Biochemist: This site on the signal transduction protein TRAP from Nosocomiicoccus mixes exposed nonpolar side chains with backbone groups and charges. How can a minibinder cover the greasy parts while satisfying the polar ones?

Target: MYFHKTNGTVDYLESLKEKYPNAHLQANPNTGILYYEDNEAKSEFETEQSYEIVDSKGDLSEDHPTYAVHIPAYGLGKSTIISHLSDFRSELDNVKGVKSYRIARKLDQDSYLVIVTFTSIDAYHDFKETDTFKNYLTQDVLKKFQNEESMFQDFATSQLYFTVKEVEQDEEDEF

Starting binder: QLDIEDIESLIAMIEFAERMQDALRRLYQYYFNNDDDDDDNDRIAYRIYRMYFIFYRLWRKYRRALEEAQQ

Predicted complex (target, then binder):
């Protein structure tokens, strides 16, 4: 199973989604994302990033908040990140409000993508308060998979994505 | 039947919506990326996201109106 994504402007990605109607479209103020899963390891389009899914649970949803963490791993971090993410997955199964997750390894680099989809924005905020988040996904924790032996290494990054669909009754308006 | 003043008004609204999107993007980047330990920053970032997409939808609405007027 493989996870494929591309980032770009929401307007461009809406047009691209017409060609890939089963793909999910989400966004935040920084970027849009279009993503899908299949059994093929590659795409013919160079703008896609592709990952091998190592662990998964539940179904992804473009209608729910999606937290994505990109974790590069260098040196000794390449071997230790596997057990780190395995432990994270085990703890994640105990977190309320998690709808689905993916843990995936990039096909052409030593990096991992963690995706967690939440039942609501409040579930995401509650997750950020848990020891599960604090022990596994903070920048301080993730930087230990990065070493200073390379001058040109990437850093861990995170994004939170939301639906781009119009809401007719402001269902997401809350105090 | 749109005249040149109406077209100029559409252009002005598009430019305003773009400036608002840019400002809100910068605020979002400050609050979302800046604090893994502070729940208030994440909640502020979510409100900024809500405001950002209001202006994105306005931008798209007026851009489409302009495209129709120029056919």
């Amino acid at each position: 199973m493989y996870f494929h994504k591309t980032n770009g402007t929401v307007d461009y990605l809406e047009s691209l989604k017409e060609k890939y109607p089963n793909a999910h479209l989400q966004a935040n103020p920084n970027t849009g994302i279009l993503y899908y899963e299949d059994n093929e390891a590659k795409s013919e389009f160079e703008t896609e990033q592709s990952y091998e899914i190592v662990d998964s649970k539940g179904d992804l949803s473009e209608d729910h908040p999606t937290y994505a963490v990109h974790i590069p791993a260098y040196g000794l971090g390449k071997s230790t990140i596997i057990s780190h993410l395995s432990d994270f997955r085990s703890e994640l199964d105990n977190v309320k409000g998690v709808k689905s997750y993916r843990i995936a390894r990039k096909l052409d680099q030593d990096s991992y993508l963690v995706i967690v989809t939440f039942t609501s924005i409040d579930a995401y905020h509650d997750f950020k308060e848990t020891d599960t988040f604090k022990n596994y996904l903070t920048q301080d924790v993730l930087k230990k998979f990065q070493n200073e032996e390379s001058m040109f290494q990437d850093f861990a990054t995170s994004q939170l994505y939301f639906t781009v669909k119009e809401v007719e009754q402001d269902e997401e308006d809350e105090f | 039947q749109l005249d040149i003043e109406d077209i100029e008004s559409l252009i002005a609204m598009i430019e305003f919506a773009e400036r608002m999107q840019d400002a809100l993007r910068r605020l979002y980047q400050y609050y979302f990326n800046n604090d893994d330990d502070d729940d208030d920053n994440d909640r502020i970032a979510y409100r900024i996201y809500r405001m950002y997409f209001i202006f994105y939808r306005l931008w798209r609405k007026y851009r489409r109106a302009l495209e129709e007027a120029q056919q």

Structural biologist: Every structure and outcome here is computed rather than measured. Initially, the binder's first helix lies against target N28–N30 and S158–L160, while its second reaches from target H125, past F162, to E14.

Biochemist: What happens with F32→L, R43→K and R57→K in the binder?

Structural biologist: F32 rests on target S158, Q159 and L160, while R43 hydrogen-bonds to target H125 and R57 to the K165 backbone. The step is predicted to destabilize the complex. All three replacements make only glancing contacts and the binder shifts, suggesting lost anchorage.

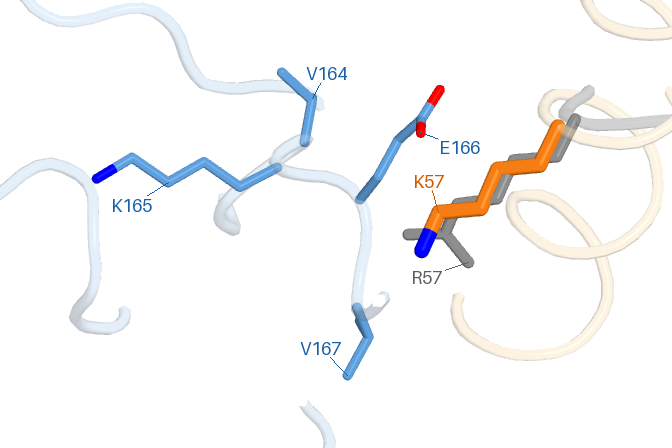
R57→K near target V164–V167, with the old side chain gray, the new one orange and target residues blue. Dashes in these pictures mark polar contacts in a single prediction; the text counts only contacts that most of the models share.

Biochemist: And R57→K with Y52→F?

Structural biologist: Y52 lies against target P29, and R57 has its backbone bond. Predicted binding is about unchanged. F52 still covers P29 and K57 grazes target V167, so the previous loss probably involves position 32 or 43. The start remains the working design.

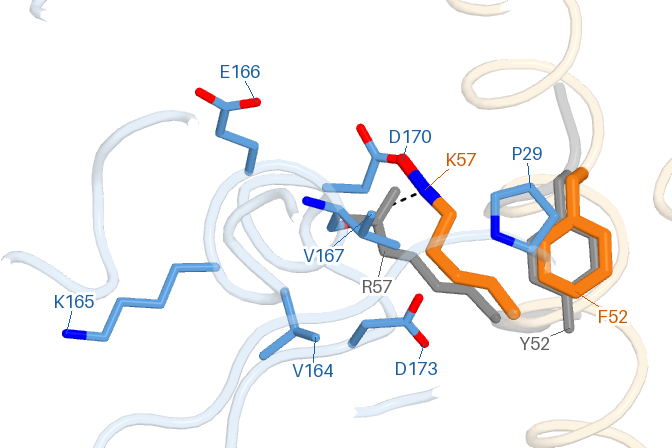
R57→K and Y52→F with target P29 and V164–V167.

Biochemist: What about Y28→R, D36→E and R50→K?

Structural biologist: Y28 covers target N28–N30, D36 touches target F133, and R50 pairs with target D173. This is expected to be a far weaker binder, and is dropped. No reliable placement emerges, so blaming the lost aromatic ring is only a guess.

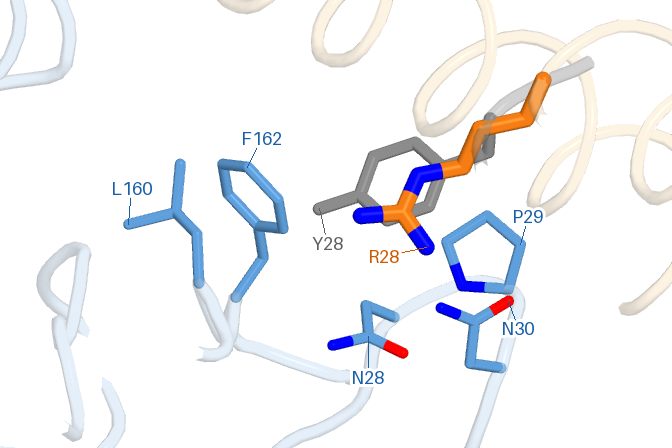
Y28→R with target N28–N30, L160 and F162.

Biochemist: How do D42→E and R43→H fare?

Structural biologist: D42 forms a salt bridge with target K128, and R43 bonds to H125. Modelled stability holds level, so neither stays. H43 preserves its bond, while the longer E42 keeps the bridge and reaches target Y124 and H125, without evident benefit.

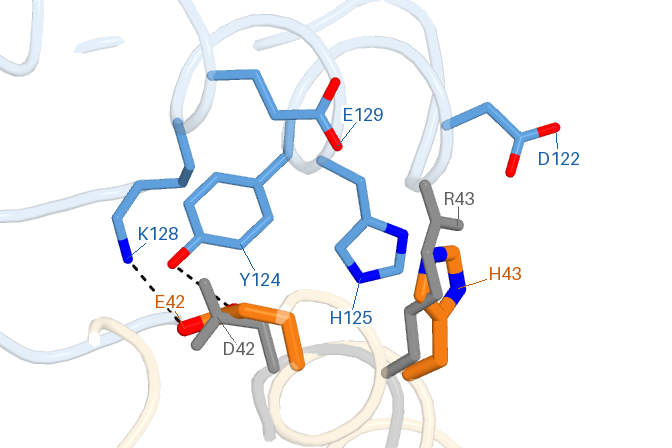
D42→E and R43→H near target Y124, H125 and K128.

Biochemist: What of Y46→V, R50→K and R57→A?

Structural biologist: Y46 sits on target I121 and F162, and the arginines hold target D173 and the K165 backbone. Predicted binding hardly moves, and nothing is kept. V46 covers the same nonpolar pair, K50 meets target F175, and A57 loses contact. Neither arginine seems essential.

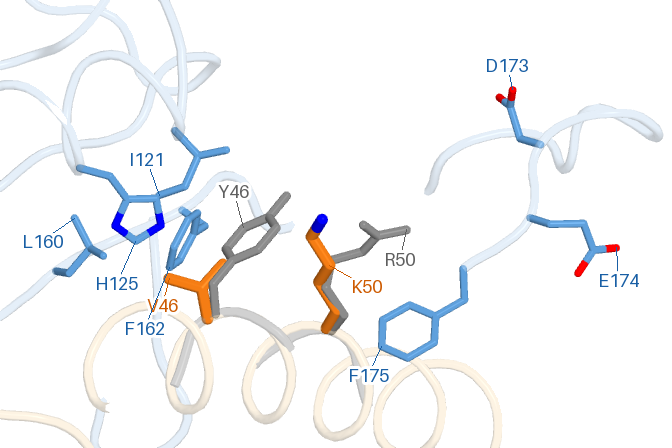
Y46→V and R50→K with target I121, F162, D173 and F175.

Biochemist: Suppose the substitutions are R57→Y and K61→R?

Structural biologist: R57 bonds to target K165's backbone, whereas K61 has no steady partner. The pair is predicted to stabilize the complex and enters the working design. Y57 bonds to target V164's backbone and leans on E166, which R61 brushes. Binder R43 gains a bridge to target E129, though Y49 and Y56 lose hydrogen bonds. Tyrosine may help by combining packing with bonding, but its share isn't isolated.

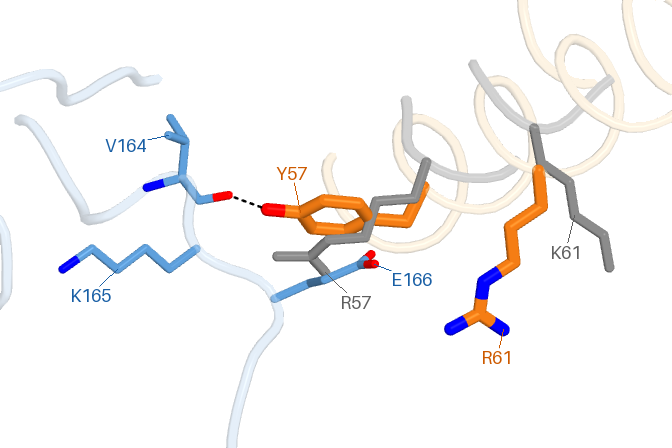
R57→Y and K61→R beside target V164, K165 and E166.

Biochemist: And Y52→W with L58→R?

Structural biologist: Y52 touches target P29, and L58 makes no lasting contact. This is expected to be a stronger binder, so both carry forward. W52 spans target N28 and P29, R58 skims target F175, and binder F53 leaves target A27 and N28. The larger ring may cover this patch better, or arginine may suit the target's acidic tail.

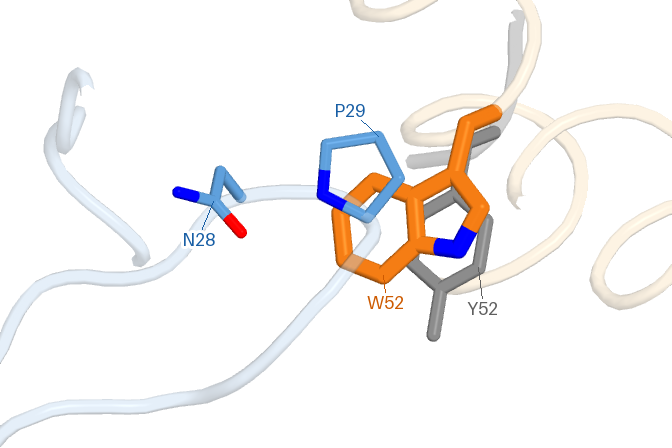
Y52→W beside target N28 and P29.

Biochemist: What do R43→W and Y56→M do?

Structural biologist: R43 now holds target H125 and E129, while Y56 rests on target V10. The prediction is a weaker binder, so both are discarded. W43 still touches H125, but without the hydrogen bond or salt bridge, and M56 still meets V10. Those polar losses may matter, although methionine could also be a poor substitute for the ring.

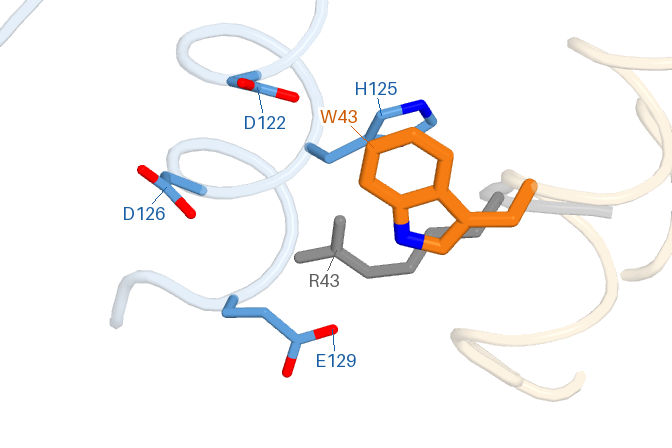
R43→W among target D122, H125, D126 and E129.

Biochemist: How about R25→K, D39→N and R64→V?

Structural biologist: R25 covers target P29 and N30, D39 sits near the like-charged target E129, and R64 pairs with target E166. Computed stability is similar, leaving the working design alone. K25 retains only P29, N39 scarcely reaches E129, and V64 loses the bridge. Relieved repulsion might offset lost contacts.

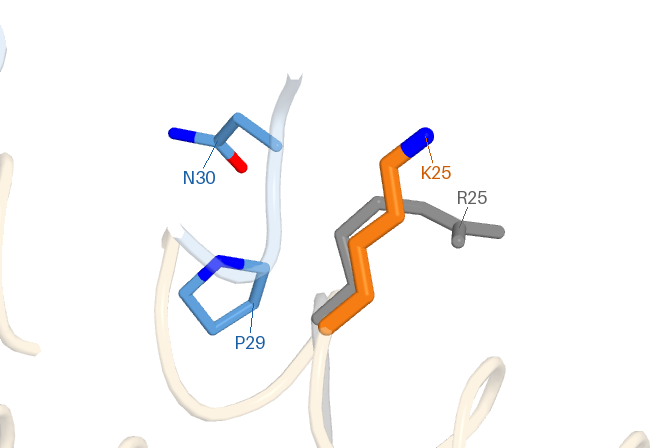
R25→K near target P29 and N30.

Biochemist: And D39→L with R58→H?

Structural biologist: D39 neighbours target E129, and R58 just reaches F175. Neither a stronger nor a weaker binder is expected, so neither stays. L39 lies against target K128 and E129, while H58 loses contact. That repulsion appears to cost little.

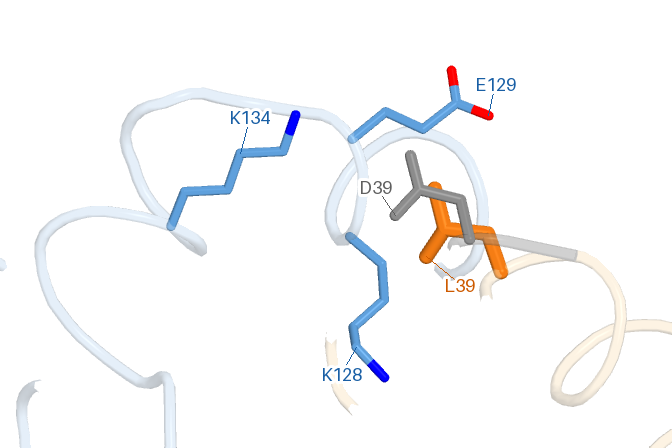
D39→L with target K128, E129 and K134.

Biochemist: What comes of Y49→F, R58→A and R60→K?

Structural biologist: Y49 contacts target P29 and F162, R58 grazes F175, and R60 pairs with target E14. The complex is predicted to be about as stable, and the working design stands. F49 keeps the packing and adds target N28, K60 keeps the bridge, and A58 has no partner. Conserving ring and charge probably suffices at 49 and 60.

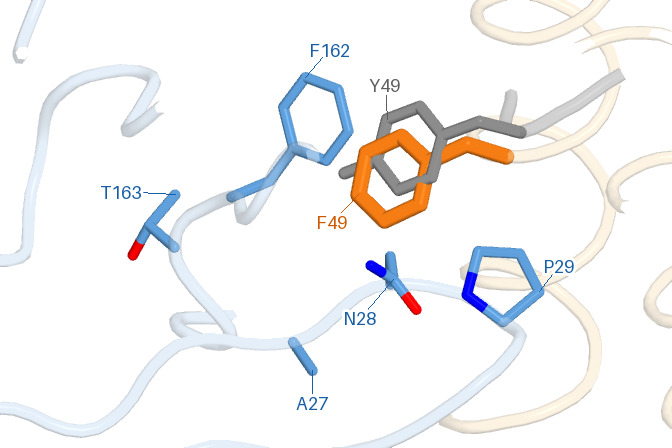
Y49→F near target N28, P29 and F162.

Biochemist: What about F32→Y, Y49→H and F53→N?

Structural biologist: F32 lies along target S158–L160, Y49 against P29 and F162, and F53 on V164. Together the substitutions are predicted to stabilize the complex, and all are kept. Y32 and H49 retain their packing and add hydrogen bonds to target S158 and the T163 backbone, respectively. N53 bonds to target K165's backbone, and binder Y28 to L160's, although R43 loses its E129 bridge. Satisfying polar groups along this stretch plausibly helps, but no single substitution can take credit.

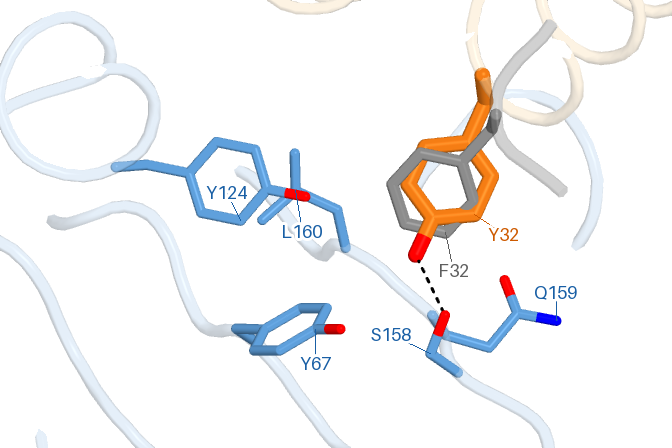
F32→Y beside target S158, Q159 and L160.

Biochemist: And Q1→M with R60→K?

Structural biologist: Q1 has no steady contact, and R60 bridges to target E14. Expected binding stays much the same, so neither is adopted. M1 remains unengaged, while K60 pairs with both target D11 and E14. Either positive side chain seems adequate.

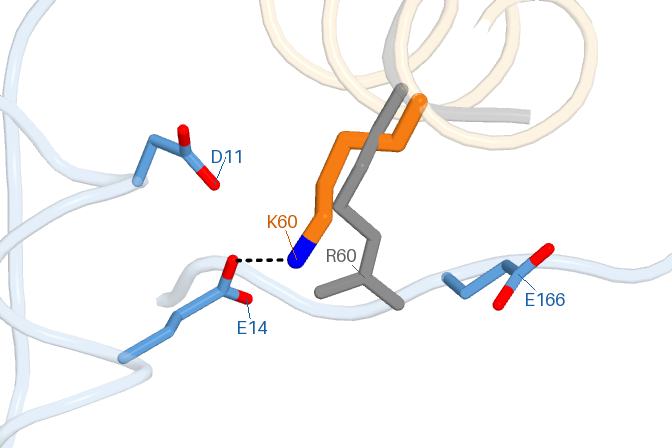
R60→K with target D11, E14 and E166.

Biochemist: How do R43→Y and H49→F compare?

Structural biologist: R43 now engages target D122 and H125, while H49 touches target P29 and F162 and bonds to T163's backbone. There is no clear predicted change, and neither is retained. Y43 contacts target I121 and H125 and bonds to D122. F49 adds target N28 and V164, but its backbone bond goes, as does binder Y28's. Extra packing may compensate.

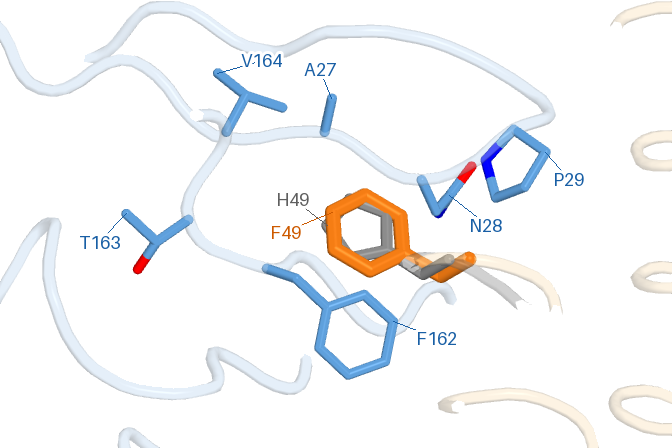
H49→F among target N28, P29 and F162–V164.

Biochemist: What about A17→Q and F55→H?

Structural biologist: Neither original residue steadily touches the target. Predicted stability is essentially unaltered, probably because the replacements don't either, and both are left out.

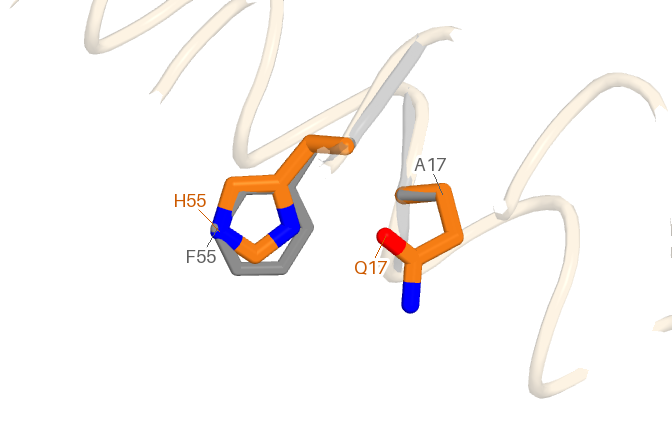
F55→H and A17→Q, with no target residue near enough to draw.

Biochemist: Which design is best overall?

Structural biologist: The one carrying F32→Y, Y49→H, Y52→W, F53→N, R57→Y, L58→R and K61→R. Its interface is confidently modelled, and it is expected to be a far stronger binder than the start.

Final binder: QLDIEDIESLIAMIEFAERMQDALRRLYQYYYNNDDDDDDNDRIAYRIHRMWNIFYYRWRRYRRALEEAQQ

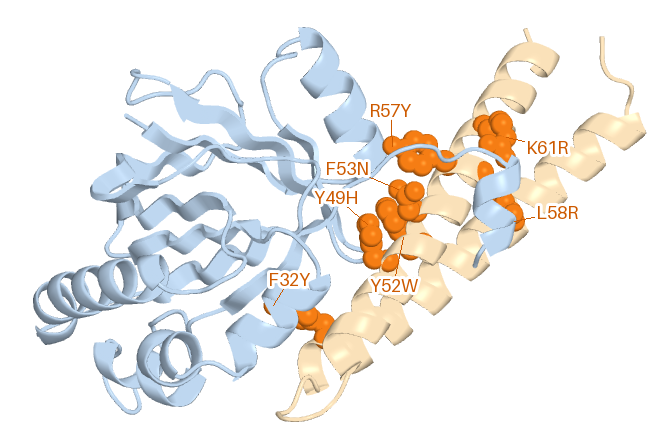
The final complex, with the target pale blue, the binder pale orange and side chains that differ from the start as orange spheres.

Biochemist: So what does this target want?

Structural biologist: The predictions favor aromatic packing combined with hydrogen bonds. Binder Y28 and W52 cover target P29, Y32, H49 and N53 bond along target S158–K165, and Y57 lies over V164–E166. Binder position 46 offers nonpolar surface to target I121 and F162, with valine tolerated. Around the edge, a hydrogen-bonding side chain at binder 43 suits target D122 and H125, and positive charges at 60 and 61 complement target E14 and E166.

The predictions disfavor the combinations containing Y28→R, F32→L with R43→K, and R43→W with Y56→M, though individual blame remains uncertain. Extra contacts from binder positions 39 and 42 bring no clear predicted gain.